Scientist: An aspartate stands out at this site, a charged residue on an exposed strand beside a patch of aromatic rings. It belongs to our target, a bacterial BrnT family toxin.

The target sequence is: MGETDDLEWDDTKDAANRENRGLPFPLAAALFDGRPRVDAVSLKSPPDEPRFETMAVFEGRVLFCVWTWNGERRRIISLRMAHRSERRAYEKAIGGGGAARQDN

The starting minibinder, 77 residues long, is: MNEEKRERLKKKLEAMKRLLKNGATAVGLKLSKEELKEFSDEIKEFIKDLKKEFGEDKAKLKVIDMDENPLLVVVIQ

The two are predicted to dock like this:
Amino acid sequence: MGETDDLEWDDTKDAANRENRGLPFPLAAALFDGRPRVDAVSLKSPPDEPRFETMAVFEGRVLFCVWTWNGERRRIISLRMAHRSERRAYEKAIGGGGAARQDN
Amino acid sequence: MNEEKRERLKKKLEAMKRLLKNGATAVGLKLSKEELKEFSDEIKEFIKDLKKEFGEDKAKLKVIDMDENPLLVVVIQ
Repeated sequence: MGETDDLEWDDTKDAANRENRGLPFPLAAALFDGRPRVDAVSLKSPPDEPRFETMAVFEGRVLFCVWTWNGERRRIISLRMAHRSERRAYEKAIGGGGAARQDN
Repeated sequence: MNEEKRERLKKKLEAMKRLLKNGATAVGLKLSKEELKEFSDEIKEFIKDLKKEFGEDKAKLKVIDMDENPLLVVVIQ
């Protein structure tokens, strides 16, 4: 089990995600650093383990993270780029003008 | 059947509130059009609770159409 103060993850899943998607699970910390984000309750939640989805922009791209609470830490289950429909939902939820981050 | 679905919805709404308290800018929940209609009272009560906690003018409810499943979104400004 890999971990930081705020995150944890399965090392085998992290290794697979690095290999298959080029996205290390520790990278998910950026999605929770105070940047604008959309969270949601996942439809695929097991009855005894509610899962959550988070979208936020990282390096010009919307990432999609699945995670669950383990005490005060978020356990990262998956991390990928958002699909087009998910990106559009993020943009609608966060609202006007927020798509242009380059002016900062 | 319906009572069990209602209890699952209430747990999901409580989870949404926790996410907002933990700094989410917006929190979504995917509901069918049937569920949105069937549980409208529970959703209205949830929005009232959020407005009491975060401010009447701070909490906004949006319904975002996503193909077949609308996304109920709460935004804290």

How do they meet?

Colleague: Every structure and binding effect here is a computed estimate, plausible but unmeasured. The binder's first strand pairs with target R37, V41 and that aspartate, D39. Its first helix covers target F52, W67 and W69, while its second strand reaches the target helix at K92 and A93.

Scientist: What does M66→F do, in a binder loop?

Colleague: It is predicted to be tolerated. Methionine touches target A89, and phenylalanine also reaches S85, but to no evident benefit. The baseline, our best design so far, keeps M66.

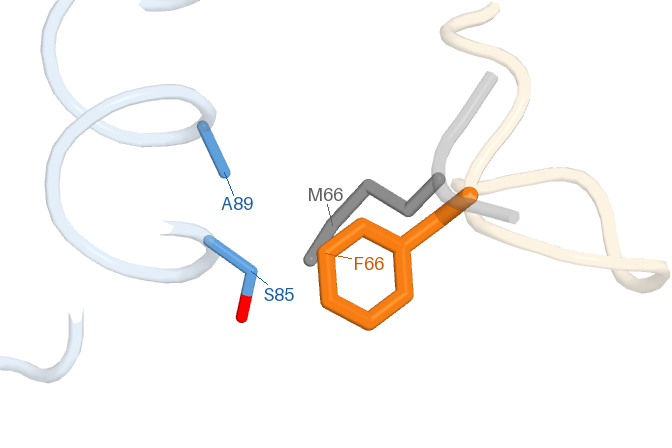
Binder M66→F beside target S85 and A89, with the old side chain gray, the new one orange and target residues blue. In every panel, a dashed line is a polar contact in that particular model; only those that persist from model to model count as bonds in the text.

Scientist: And G28→A, in the first strand?

Colleague: That ranks better and becomes the baseline. Alanine keeps the backbone hydrogen bond to target D39 but loses the one to V41, while binder V73 gains contact with target A93. The contacts don't clearly explain the gain; replacing flexible glycine may steady the strand.

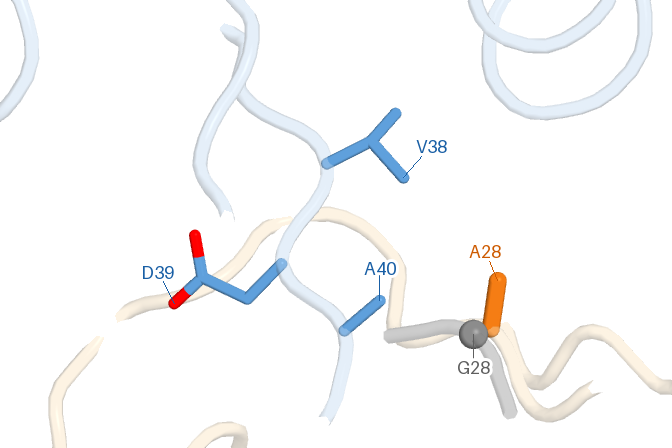
Binder G28→A with target V38, D39 and A40.

Scientist: What about A26→D + K62→D, in the first and second strands?

Colleague: The pair is predicted to be severely damaging. Binder A26 normally pairs with the backbone of target R37 and D39, and binder K62 bonds to the backbone of target K92 and A93. The variant cannot be placed reliably on the target. Negative charge may suit these spots poorly, but the blame can't be divided.

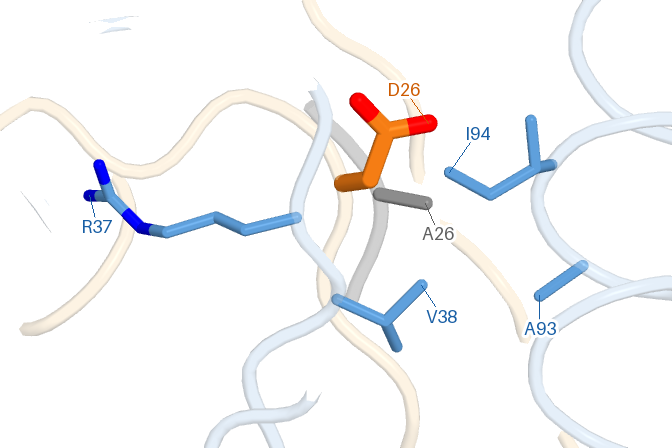
Binder A26→D with target R37, V38, A93 and I94.

Scientist: How does L19→H fare, in the first helix?

Colleague: It ranks about the same, so leucine stays. Histidine still lies against target D39, F52 and W67, and adds hydrogen bonds to D39 and W69. Those may only repay the cost of burying a polar ring.

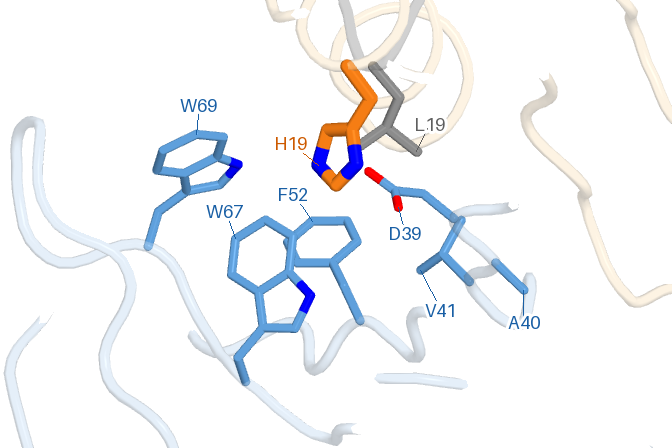
Binder L19→H among target D39, F52, W67 and W69.

Scientist: And R8→K, in the same helix?

Colleague: Predicted binding is essentially unchanged, and R8 remains. Neither side chain holds a lasting target contact in this comparison, and the positive charge is conserved.

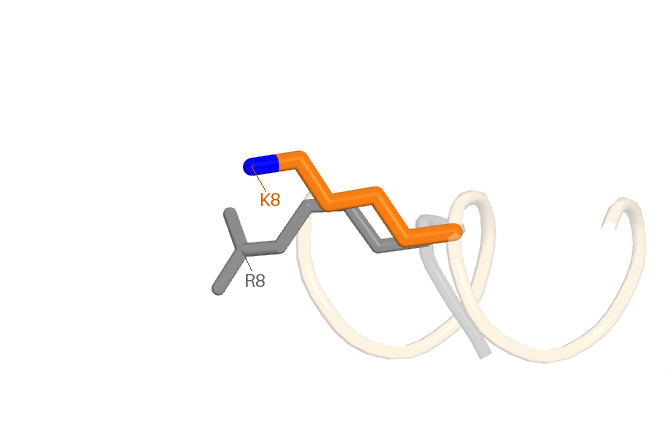
Binder R8→K, with no target residue near enough to draw.

Scientist: What happens with the loop mutations A24→Q + M66→D?

Colleague: They rank far worse. In the baseline, binder A24 rests on target D39, and binder M66 only grazes target S85, A89 and K92. No dependable arrangement emerges for the variant. Glutamine might crowd the strand, or aspartate might be costly near the helix; neither is isolated.

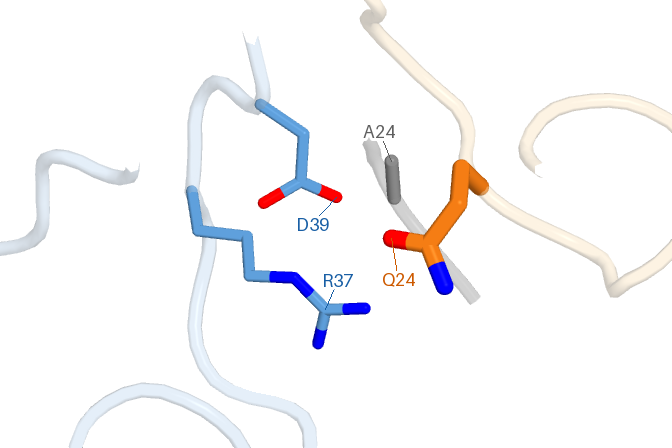
Binder A24→Q with target R37 and D39.

Scientist: And I64→W, in the second strand?

Colleague: It is predicted to impair binding. Isoleucine contacts target K92, and tryptophan adds A93, but binder K62 loses its hydrogen bonds to their backbone. The bulky ring may push that neighbour away.

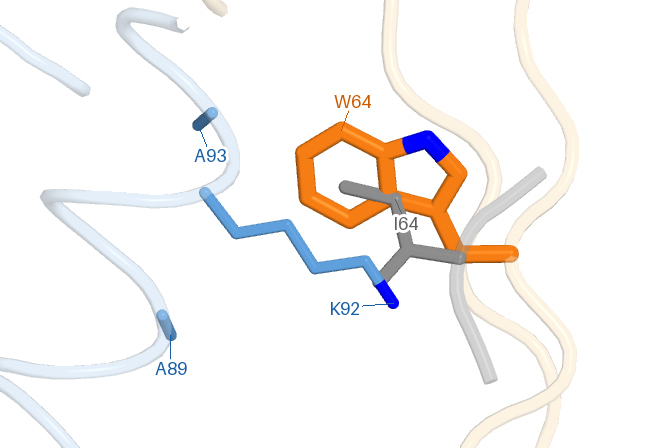
Binder I64→W against target A89, K92 and A93.

Scientist: What about N22→T, at the first helix's end?

Colleague: That is predicted to be tolerated, without displacing the baseline. Threonine preserves the backbone hydrogen bond to target R37 and the contact with W69. It bonds further to R37, but binder T25 loses touch with target P36, perhaps an even trade.

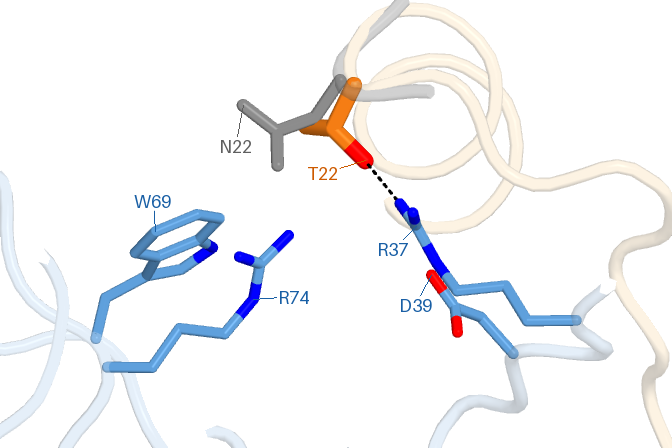
Binder N22→T near target R37, D39, W69 and R74.

Scientist: How about A26→E?

Colleague: It ranks far worse. Glutamate reaches beyond target V38 to A93 and I94, but its backbone no longer pairs with R37, and binder N22 loses its bond there too. Fitting a long, charged side chain here seems to pry open that end of the pairing.

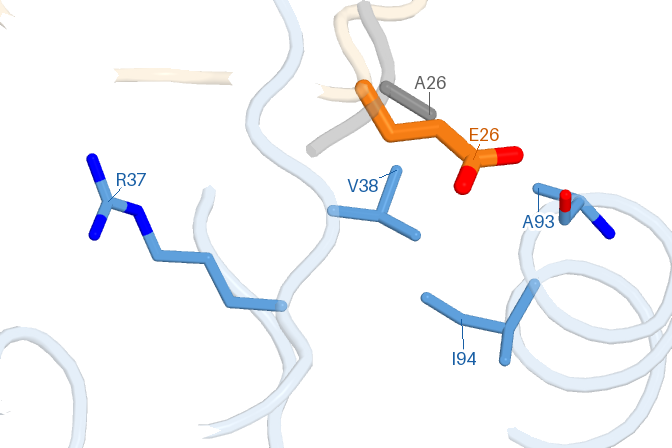
Binder A26→E with target R37, V38, A93 and I94.

Scientist: And L19→V + T25→F, in the first helix and following loop?

Colleague: Together they are predicted to impair binding greatly. Valine retains leucine's partners, target D39, F52 and W67. Phenylalanine touches target I94 and G98, but gives up P36 and threonine's side-chain hydrogen bond to the R37 backbone. Binder K62 also lets go of the target helix. Either mutation could be responsible.

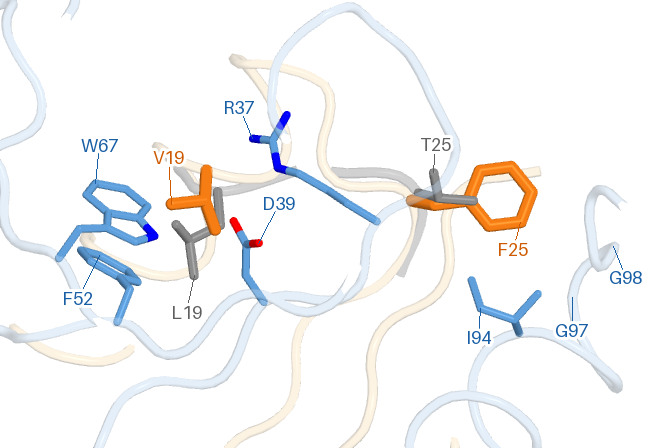
Binder L19→V + T25→F with target R37, D39, F52, W67, I94 and G98.

Scientist: What does K30→I do, in the first strand?

Colleague: It is predicted to be advantageous and joins G28→A in the baseline. Lysine only leans on target L43. Isoleucine nestles against target A40, V41 and S42, and pairs its backbone with V41 and L43. Binder L9 and K12 also gain contact with target L43. A hydrophobic, beta-branched side chain favors strand geometry, which probably helps extend the shared sheet.

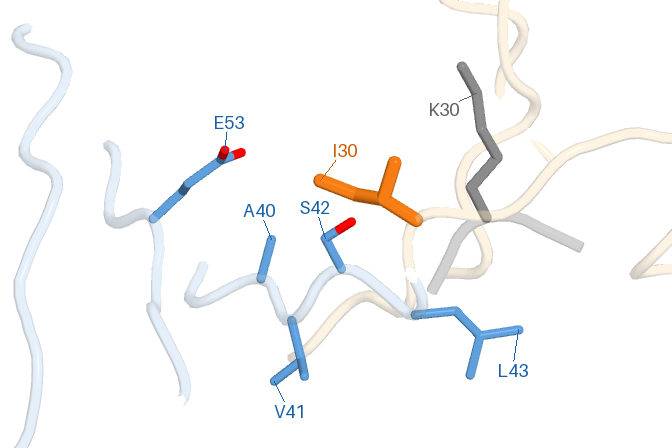
Binder K30→I alongside target A40, V41, S42 and L43.

Scientist: And K12→L + D65→P, in the first helix and second strand?

Colleague: This variant ranks better, so both are carried forward. Lysine touches target V41 and L43 and bonds to S45; leucine instead sits against L43 and P50, a suitably nonpolar surface. Binder K11 gains contact with target P47 and a salt bridge to D48. Binder position 65 has no persistent target contact either way, though proline could stiffen the fold, so the credit is unresolved.

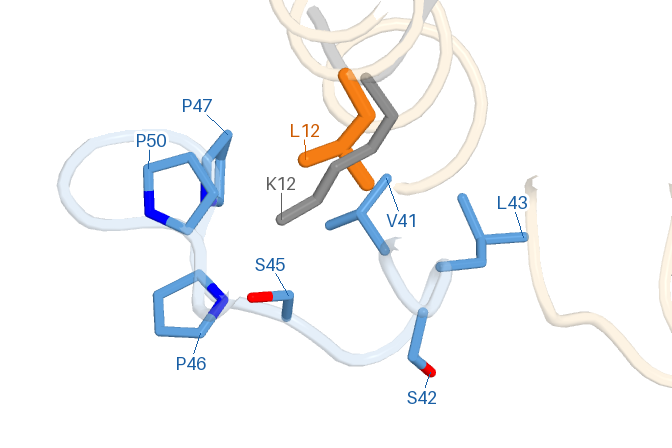
Binder K12→L near target V41, L43, S45, P47 and P50.

Scientist: What about A26→T?

Colleague: It is predicted to be damaging. Threonine contacts target V38 and A93, but the bonds from binder positions 26 and 22 to target R37 disappear. Even modest, uncharged bulk appears too much here.

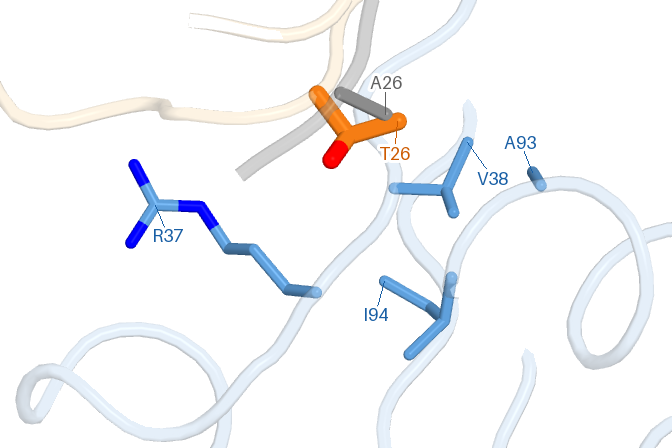
Binder A26→T with target R37, V38, A93 and I94.

Scientist: How does A15→V fare, in the first helix?

Colleague: It ranks worse. Alanine touches target F52, and valine adds P50. However, binder L12 loses target P50, binder K11 its salt bridge, and binder R18 its contact with target W69. The larger side chain may shift the helix.

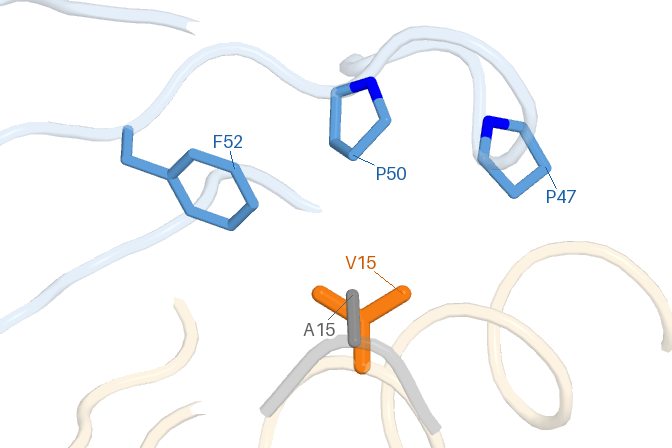
Binder A15→V with target P47, P50 and F52.

Scientist: And A26→R?

Colleague: That is predicted to impair binding severely. Arginine bonds to the backbone of target A93 and I94, yet pairing with R37 is lost again, and the binder's first helix sheds contacts with target L43 and P50. Since acidic, neutral and basic replacements all rank worse, size is the likely common problem.

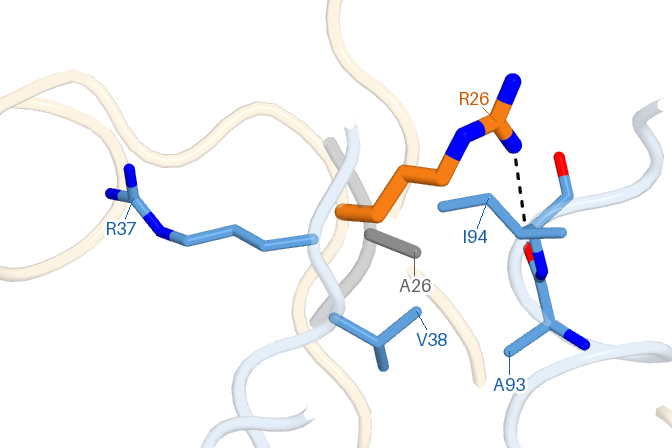
Binder A26→R with target R37, V38, A93 and I94.

Scientist: What happens with I30→N?

Colleague: It ranks far worse. Isoleucine's packing and backbone pairing give way to a faint brush with target V41, and the salt bridge from binder K11 goes too. Asparagine is polar and a poor strand former, which may explain why it cannot substitute despite its similar size.

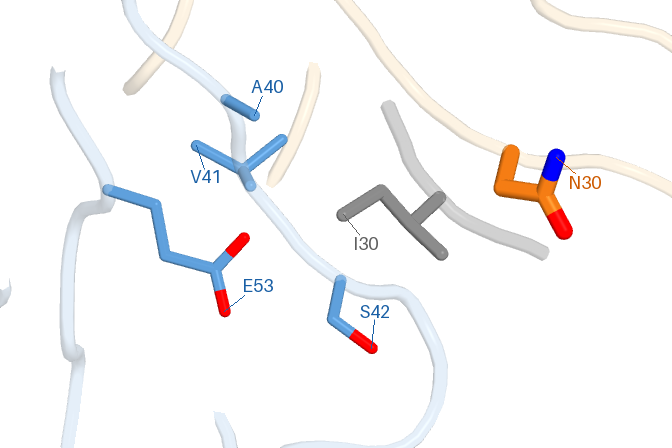
Binder I30→N with target A40, V41, S42 and E53.

Scientist: Which design comes out best overall?

Colleague: The one carrying G28→A + K30→I + K12→L + D65→P. It ranks far better than the start, and its interface is predicted with confidence.

Its sequence is: MNEEKRERLKKLLEAMKRLLKNGATAVALILSKEELKEFSDEIKEFIKDLKKEFGEDKAKLKVIPMDENPLLVVVIQ

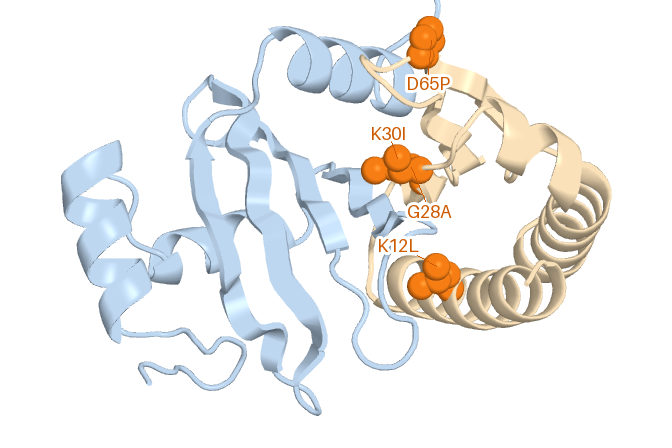
The whole final complex, with the target pale blue, the binder pale orange and side chains that differ from the start as orange spheres.

Scientist: So what does this target want from a binder?

Colleague: The predictions favor a strand paired along target R37 to L43, with a small alanine at binder position 26, alanine over glycine at 28 and hydrophobic isoleucine at 30. Beside it, they favor a close-fitting helix, with binder A15 and L19 on the aromatic patch, although histidine is tolerated at 19. Binder L12 on target L43 and P50 looks useful, but is assessed only together with P65. Polar links from binder T25, K62 and K11 seem worth preserving.

They disfavor larger side chains at binder positions 15, 26 and 64, especially charged ones at 26, and asparagine at 30. Extra side-chain contacts are not expected to improve binding when they cost the pairing with target R37.